The site on this serine hydrolase from Neisseriaceae poses a mixed chemical problem. Leucines, methionines and aromatic rings lie among charged side chains and loop backbone, so a binder has to cover the greasy parts without leaving buried polar groups unpaired. Every structure and outcome here is computed, and none has been checked by experiment.

Target sequence: MKPGDLEDLTLFLIRDADEPTMWIDRWAVSYPIVEIAECSASQTLAEQEKHVAAAFGQIRSENVMVVAHGAGAAAFMAWYGTIGVLVQRRIKGIILAAPTQNACRHDAVRHVRLMCSKAALAIGEDDEHCPRDWAAEQASLWGARLLVSPHQGHLNGALGGWQWGMKLMQEMLLA

Starting design, a helical minibinder of 71 residues: MTEEEKYEKEAKEFLEKIKNMTLEELLELKKKSRVIYFWMIVGYINAKKKGIPLEDFYKPAAKALKQFSKQ

The two are predicted to dock like this:
Amino acid sequence: MKPGDLEDLTLFLIRDADEPTMWIDRWAVSYPIVEIAECSASQTLAEQEKHVAAAFGQIRSENVMVVAHGAGAAAFMAWYGTIGVLVQRRIKGIILAAPTQNACRHDAVRHVRLMCSKAALAIGEDDEHCPRDWAAEQASLWGARLLVSPHQGHLNGALGGWQWGMKLMQEMLLA
Amino acid sequence: MTEEEKYEKEAKEFLEKIKNMTLEELLELKKKSRVIYFWMIVGYINAKKKGIPLEDFYKPAAKALKQFSKQ
Repeated sequence: MKPGDLEDLTLFLIRDADEPTMWIDRWAVSYPIVEIAECSASQTLAEQEKHVAAAFGQIRSENVMVVAHGAGAAAFMAWYGTIGVLVQRRIKGIILAAPTQNACRHDAVRHVRLMCSKAALAIGEDDEHCPRDWAAEQASLWGARLLVSPHQGHLNGALGGWQWGMKLMQEMLLA
Repeated sequence: MTEEEKYEKEAKEFLEKIKNMTLEELLELKKKSRVIYFWMIVGYINAKKKGIPLEDFYKPAAKALKQFSKQ
């Protein structure tokens, strides 16, 4: 870890618009420099890319930590596939929490390659919206490390603060 | 005192403690801190660099402490 990476860090959160207030929204209030995009599986690919691009465009920090949930994770991947390497290099860590399988069906999303060495795909147990076998294959295609968070379901509103995920973020930022 | 007052006091005391630390001291402290205090230290470093007043961070820090203490 370089001393300067944490001195200029924005938390970029991409939430699933179809979810109620949950842990990702509580993470937003735990840090002073945050940008939030809200995306839905019902949006077109172009709409998702536009929403993510608009929110990212407000970020002035040299370093970005991304945490994206559900359909927001799919929207992040869609946008990530459209940007150049210089923009990608600003992203120093990526947590994809329970990507919604149905939102990731487009080839433009499925085949994106993450260039960030600190990328995790975190899933819950028995998640109907993010099945483990699909998530394992998708993690390999994206170049993310598959991790199972010891919680039932879609890592959403029932989860509380998701302390396990914040510990993961801490480990990624300290590595 | 109320639960909210407890977390607000805890957050203020921690942030007041670290405000006089050097960057080197802050970087060392964050390495040994529990996850929520690690995150508050990183937040403080960034808020200071961006010119965000410390008092604007007290309430967010208290809310974070409350939520992660109960989860």

Swaps always refer to the binder, and each design is built on and compared with the best design so far.

## Design 1: positions 35 and 60

Changing valine 35 to proline and proline 60 to lysine is a predicted improvement for binding. Pro35, in helix 3, keeps valine's contacts with target Met166 and Lys167 but lets go of Gln170. In helix 4, Pro60 only grazes target Val29, whereas Lys60 rests against target Pro32. Proline often suits the start of a helix better than the middle, so both swaps could help. Both carry forward.

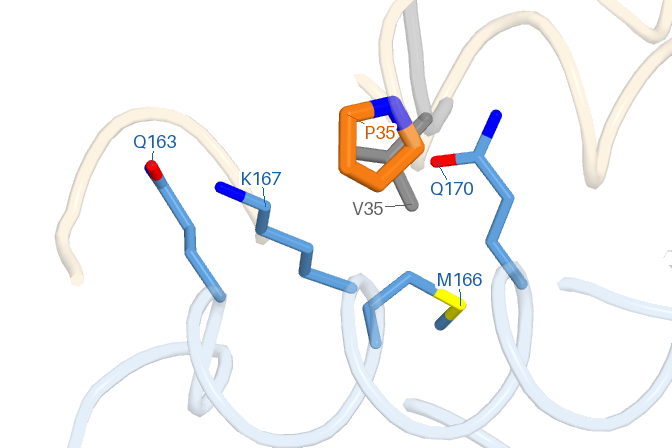
Valine 35 to proline near target Met166, Lys167 and Gln170, with the old side chain gray, the new one orange and target residues blue. Each close-up shows one of several predicted models, with close polar atoms joined by dashes; the discussion ignores those that don't recur across predictions.

## Design 2: positions 23 and 35

With leucine 23 to phenylalanine and proline 35 to aspartate, the best design so far remains the stronger predicted binder by a wide margin. Leu23, in helix 2, normally touches target Glu7, and Pro35 covers target Met166 and Lys167. The variant has no reliable placement on the target. A carboxylate beside methionine may be costly, but the bulkier ring could also be responsible.

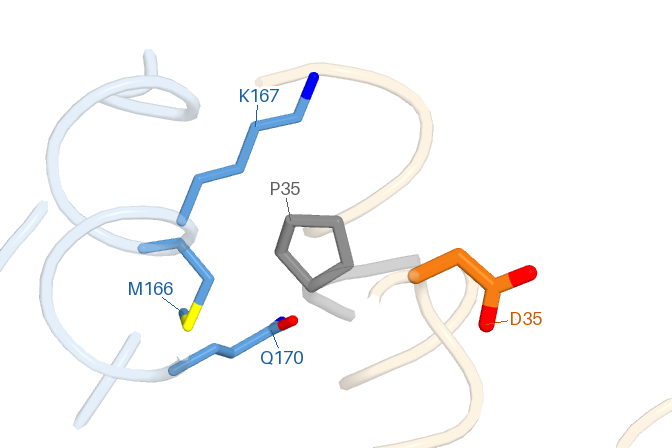
Proline 35 to aspartate, with target Met166, Lys167 and Gln170.

## Design 3: positions 42 and 49

After valine 42 to glutamine and lysine 49 to isoleucine, both in helix 3, the binder is expected to bind much less well. Val42 simply leans on target Tyr31, while Gln42 hydrogen bonds to it and to the backbone of target Leu6. Ile49 meets target Glu7, which lysine only skims. Meanwhile, binder Lys30 and Trp39 lose contacts with target leucines. The new hydrogen bonds may not repay that loss and the cost of stripping water from an amide.

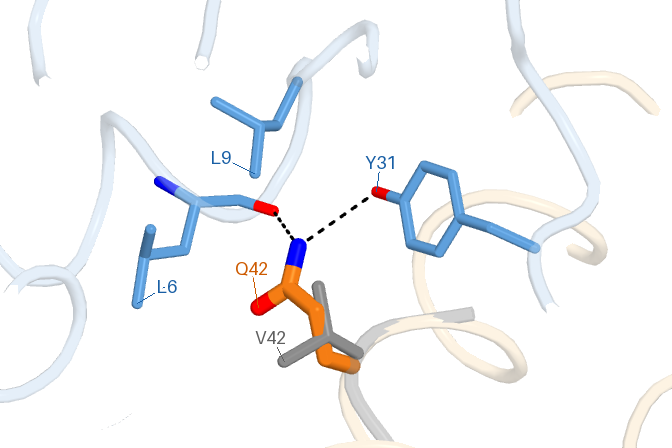
Valine 42 to glutamine, with target Leu6, Leu9 and Tyr31.

## Design 4: positions 27 and 38

Swapping leucine 27 to phenylalanine and phenylalanine 38 to threonine seems to hurt predicted binding badly. Leu27, in helix 2, hardly reaches target Pro3, but Phe38, in helix 3, lies across target Gln170, Leu173 and Leu174. The variant yields no trustworthy complex. I suspect threonine is too small and polar to cover those leucines, though the other swap may contribute.

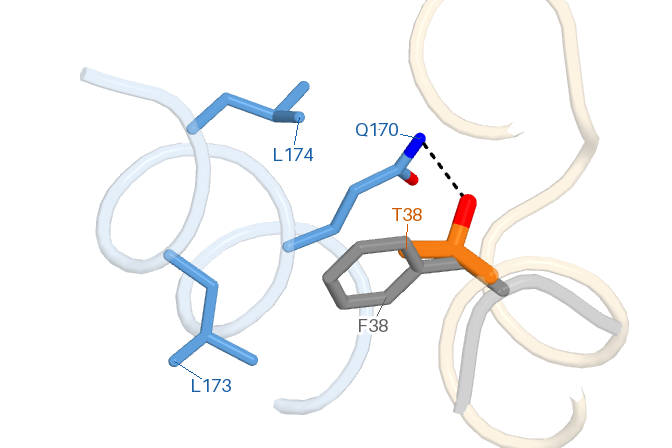
Phenylalanine 38 to threonine, with target Gln170, Leu173 and Leu174.

## Design 5: positions 38 and 45

Introducing phenylalanine 38 to glutamine and isoleucine 45 to histidine is a large setback for predicted binding. Again no dependable binding mode emerges. Ile45, in helix 3, normally sits against target Glu7, so its loss may matter. Still, two different polar replacements for Phe38 now accompany the same result, which suggests the target's leucines need a hydrophobic partner.

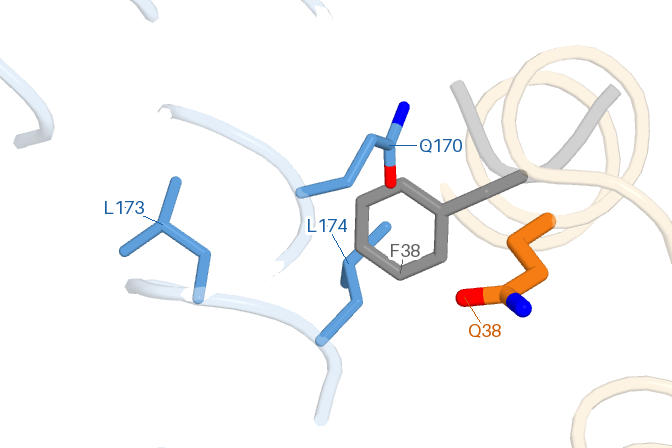
Phenylalanine 38 to glutamine, with target Gln170, Leu173 and Leu174.

## Design 6: positions 35 and 42

If proline 35 to threonine and valine 42 to glutamate go in, the best design so far is expected to bind far better than the variant. The binder sits differently: Thr35 leaves target Met166 and Lys167 and just brushes Leu147 and Trp164, while Glu42 has no lasting partner. A charge in valine's place against target Tyr31 may make the original arrangement too costly.

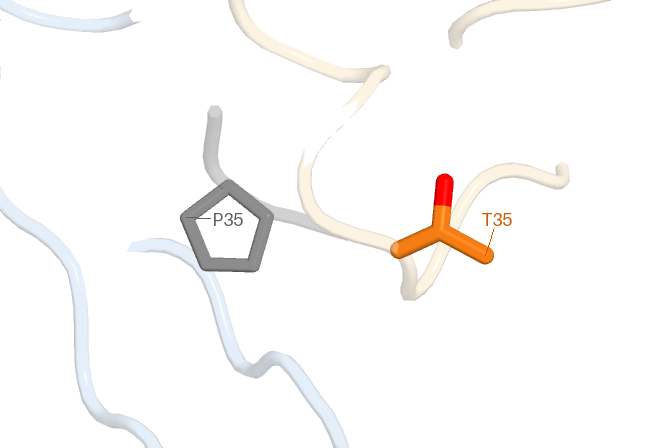
Proline 35 to threonine, with the old binder laid onto the new pose and no target residue close enough to draw.

## Design 7: positions 49 and 71

With lysine 49 to arginine and glutamine 71 to histidine, the binder is predicted to bind about as well. Arg49 turns a glancing contact into a salt bridge and a backbone hydrogen bond with target Glu7. At the binder's tail, His71 gives up glutamine's backbone hydrogen bonding to target Gly160 and Gly161. The effects may cancel, or both may be small. Neither swap is kept.

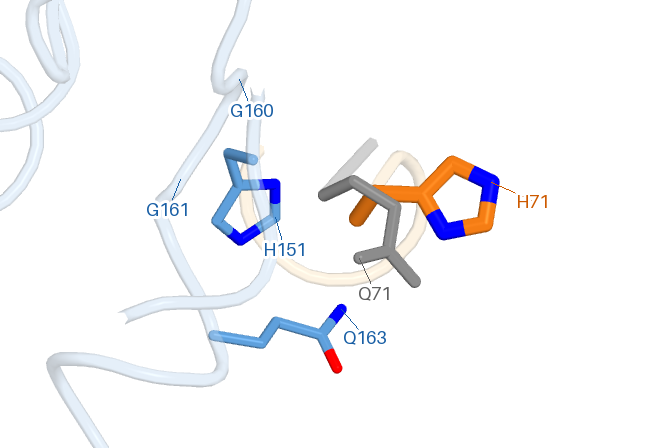
Glutamine 71 to histidine, with target His151, Gly160, Gly161 and Gln163.

## Design 8: positions 46 and 68

Changing asparagine 46 to glycine and phenylalanine 68 to asparagine appears to do serious harm to modelled binding. Asn46, in helix 3, hydrogen bonds to target Tyr31 and the backbone of Leu6 and Leu9, which glycine, lacking a side chain, does not. In helix 4, Asn68 holds on to target Gln163 but loses the ring's contacts with Trp27, Gly161 and Met166. Both swaps shrink the interface, and glycine may also loosen the helix.

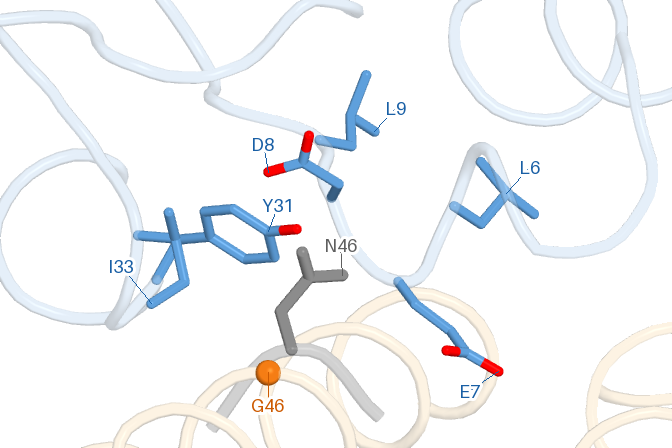
Asparagine 46 to glycine, with target Leu6, Leu9, Tyr31 and Ile33.

## Design 9: positions 30 and 46

Together, lysine 30 to glutamate and asparagine 46 to lysine are a major predicted setback. Lys30, in helix 2, normally lies against target Leu6 and Leu174, and Asn46 tucks in beside target Tyr31. No convincing complex forms, so there are no new contacts to read. Either swap might force a charge into poorly hydrated surroundings.

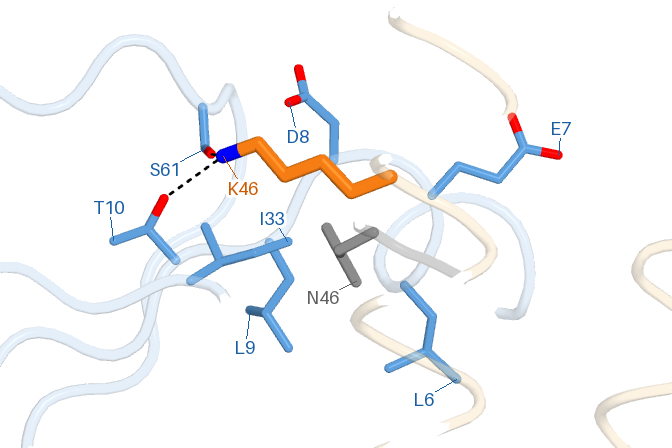
Asparagine 46 to lysine, with target Leu6, Glu7, Asp8, Leu9 and Ile33.

## Design 10: positions 30 and 36

Once lysine 30 to alanine and isoleucine 36 to valine are made, the best design so far is outperformed in predicted binding. Ala30 leaves target Leu6 and only skims Leu174, while binder Leu27 now reaches Leu6. Val36, in helix 3, loses a faint contact with target Met166. Removing a charge from beside the leucines may help, but the contacts don't establish which swap matters. Both carry forward.

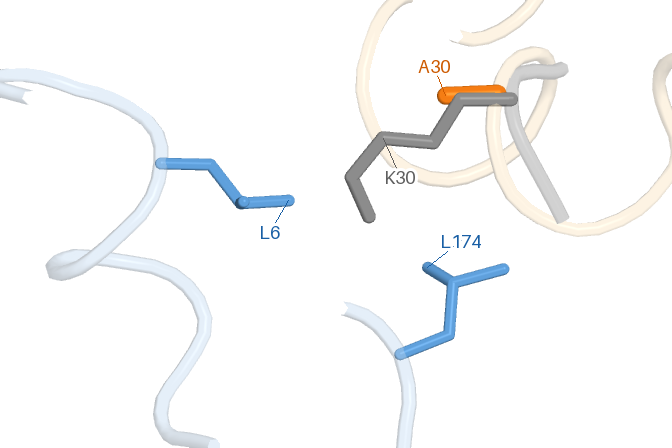
Lysine 30 to alanine, with target Leu6 and Leu174.

## Design 11: positions 35 and 67

Given proline 35 to arginine and glutamine 67 to aspartate, the binder's expected affinity is roughly unchanged. Arg35 trades target Met166 for hydrogen bonds to Gln163 and Gln170, but brings its charge near the equally positive Lys167. Asp67, in helix 4, touches target Arg26 as glutamine does. Position 35 evidently can take a long charged side chain, but neither swap is kept.

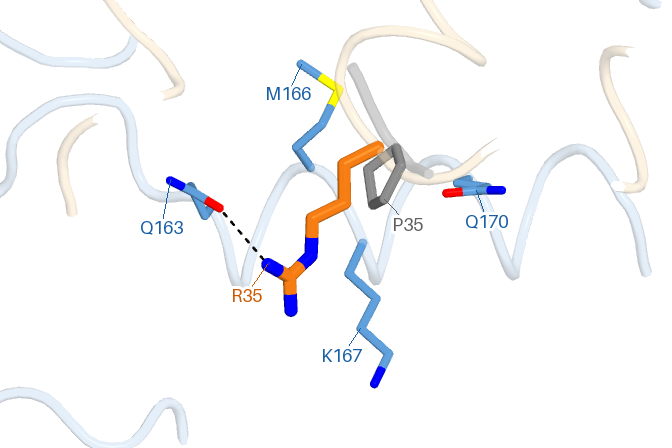
Proline 35 to arginine, with target Gln163, Met166, Lys167 and Gln170.

## Design 12: positions 39 and 42

Swapping tryptophan 39 to phenylalanine and valine 42 to tryptophan seems to weaken predicted binding. Phe39, in helix 3, keeps target Met166 and Met169 but loses Leu11, Tyr31 and the hydrogen bond to Ser30. Trp42 spreads well beyond Tyr31, reaching target Leu6, Leu9, Leu11 and Leu173, among others. However, binder Asn46 and Lys60 stop nestling against target Tyr31, and binder Ala47 leaves target Pro32. The large ring may win its contacts at its neighbors' expense.

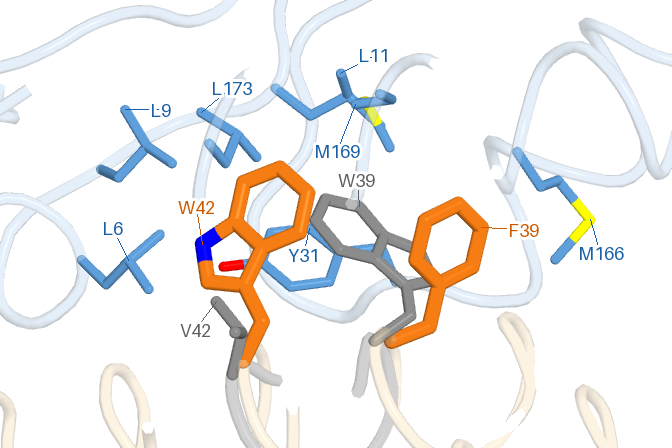
Tryptophan 39 to phenylalanine and valine 42 to tryptophan, with target Leu6, Leu9, Leu11, Tyr31, Met166, Met169 and Leu173.

## Design 13: positions 27 and 46

Bringing in leucine 27 to valine and asparagine 46 to valine improves predicted binding. Val27 keeps target Pro3 and releases Leu6. Val46 abandons asparagine's hydrogen bonds and settles against target Pro32 and Ile33, while binder Lys31 picks up target Leu174. So those hydrogen bonds are dispensable. Valine plausibly supplies bulk that glycine lacks without lysine's charge, though the swap at 27 may share the credit. Both carry forward.

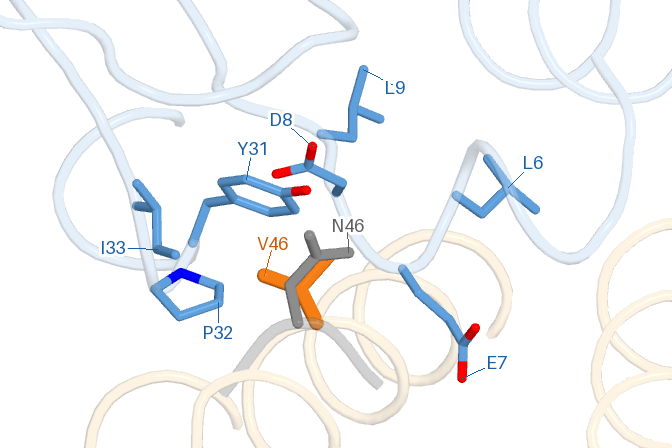
Asparagine 46 to valine, with target Leu6, Leu9, Tyr31, Pro32 and Ile33.

## Design 14: positions 37 and 67

With tyrosine 37 to histidine and glutamine 67 to glutamate, the best design so far is about matched in modelled binding. Position 37, in helix 3, has no persistent target contact with either residue. Glu67 exchanges a hydrogen bond to the backbone of target Arg26 for a salt bridge with its side chain, apparently an even trade. Neither swap is kept.

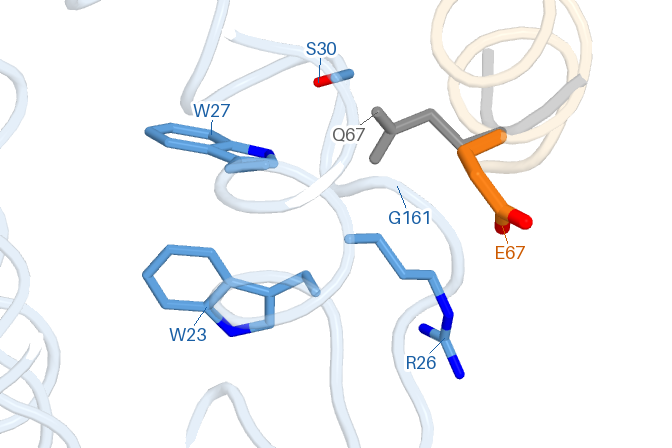
Glutamine 67 to glutamate, with target Trp23, Arg26, Trp27 and Ser30.

## Design 15: positions 37 and 39

Carrying tyrosine 37 to histidine and tryptophan 39 to isoleucine, the binder is expected to bind much the same. His37 again stays clear of the target. Ile39 retains target Tyr31 and Met166 but loses Leu11, Met169 and the Ser30 hydrogen bond, while binder Val46 gains target Tyr31. A smaller hydrophobe seems sufficient here, which casts suspicion on Trp42 in design 12. Neither swap is kept.

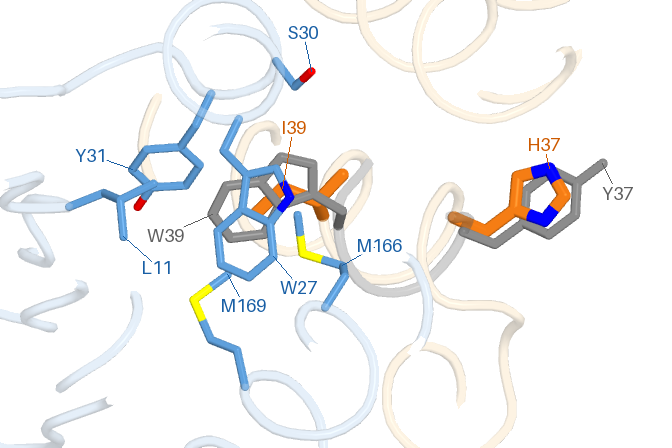
Tryptophan 39 to isoleucine and tyrosine 37 to histidine, with target Leu11, Ser30, Tyr31, Met166 and Met169.

## Design 16: positions 49 and 67

Changing lysine 49 to arginine and glutamine 67 to arginine appears to hurt predicted binding. Arg49 touches target Glu7 like the lysine, this time without a salt bridge. Arg67 loses the backbone hydrogen bond to target Arg26 and puts positive charge beside it. Repulsion is the likelier cause, since earlier designs tolerate Arg49 and acidic residues at 67.

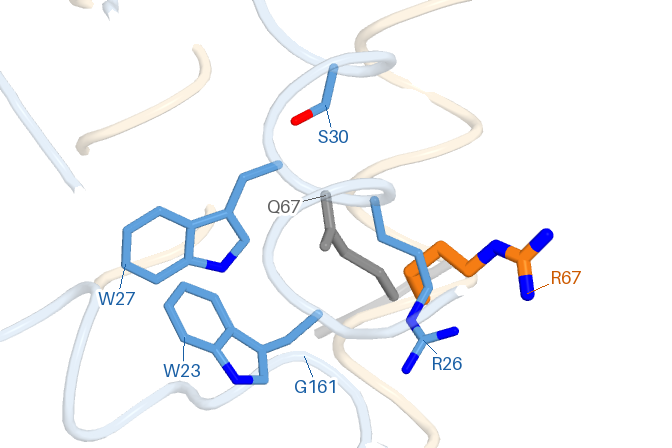
Glutamine 67 to arginine, with target Trp23, Arg26, Trp27 and Ser30.

## Design 17: positions 45 and 46

Combining isoleucine 45 to methionine with valine 46 to phenylalanine is a neutral change for predicted binding. Met45 meets target Leu6 and Glu7 just as isoleucine does. Phe46 keeps target Ile33 and exchanges Pro32 for Asp8. Both positions seem to accept other hydrophobes, and neither swap is kept.

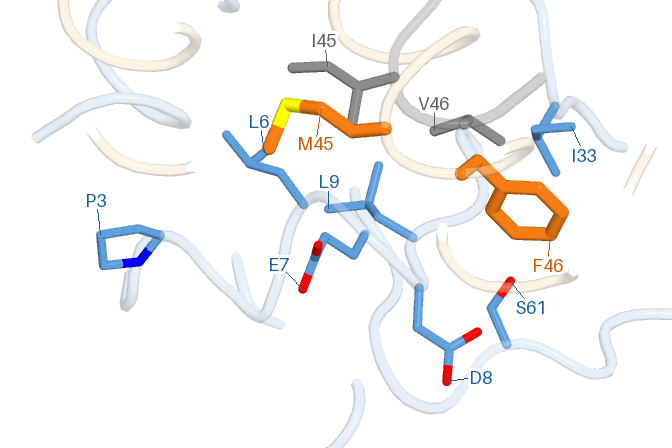
Valine 46 to phenylalanine and isoleucine 45 to methionine, with target Leu6, Glu7, Asp8 and Ile33.

## What the target wants

Design 13 is the best overall, with a confidently modelled interface and far better predicted binding than the start. It carries Val27, Ala30, Pro35, Val36, Val46 and Lys60.

Final sequence: MTEEEKYEKEAKEFLEKIKNMTLEELVELAKKSRPVYFWMIVGYIVAKKKGIPLEDFYKKAAKALKQFSKQ

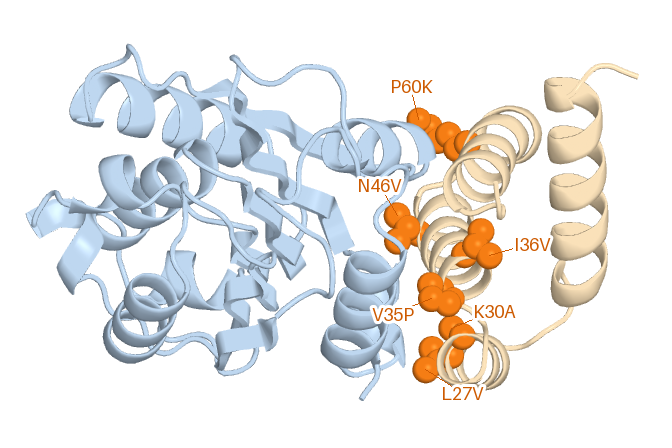
The final complex, with the target pale blue, the binder pale orange and side chains that differ from the start as orange spheres.

Swaps come in pairs, so individual preferences are inferences. The predictions favor a hydrophobic face on the binder's helix 3: phenylalanine at 38 over target Met166, Met169 and Leu174, tryptophan or isoleucine at 39, and compact valine at 42 against target Tyr31. They favor nonpolar residues at 45 and 46 too, with Val46 meeting target Pro32 and Ile33.

Around that face, the predictions favor alanine at 30, proline or arginine at 35, lysine at 60 beside target Pro32, and keeping binder Phe68 against target Met166. Position 67 can be glutamine or acidic. They disfavor polar residues at 38 and 42, a bulky ring at 42, glycine or lysine at 46, and positive charge facing target Arg26. Extra hydrogen bonds and salt bridges bring no evident predicted gain, so covering the nonpolar surface comes first.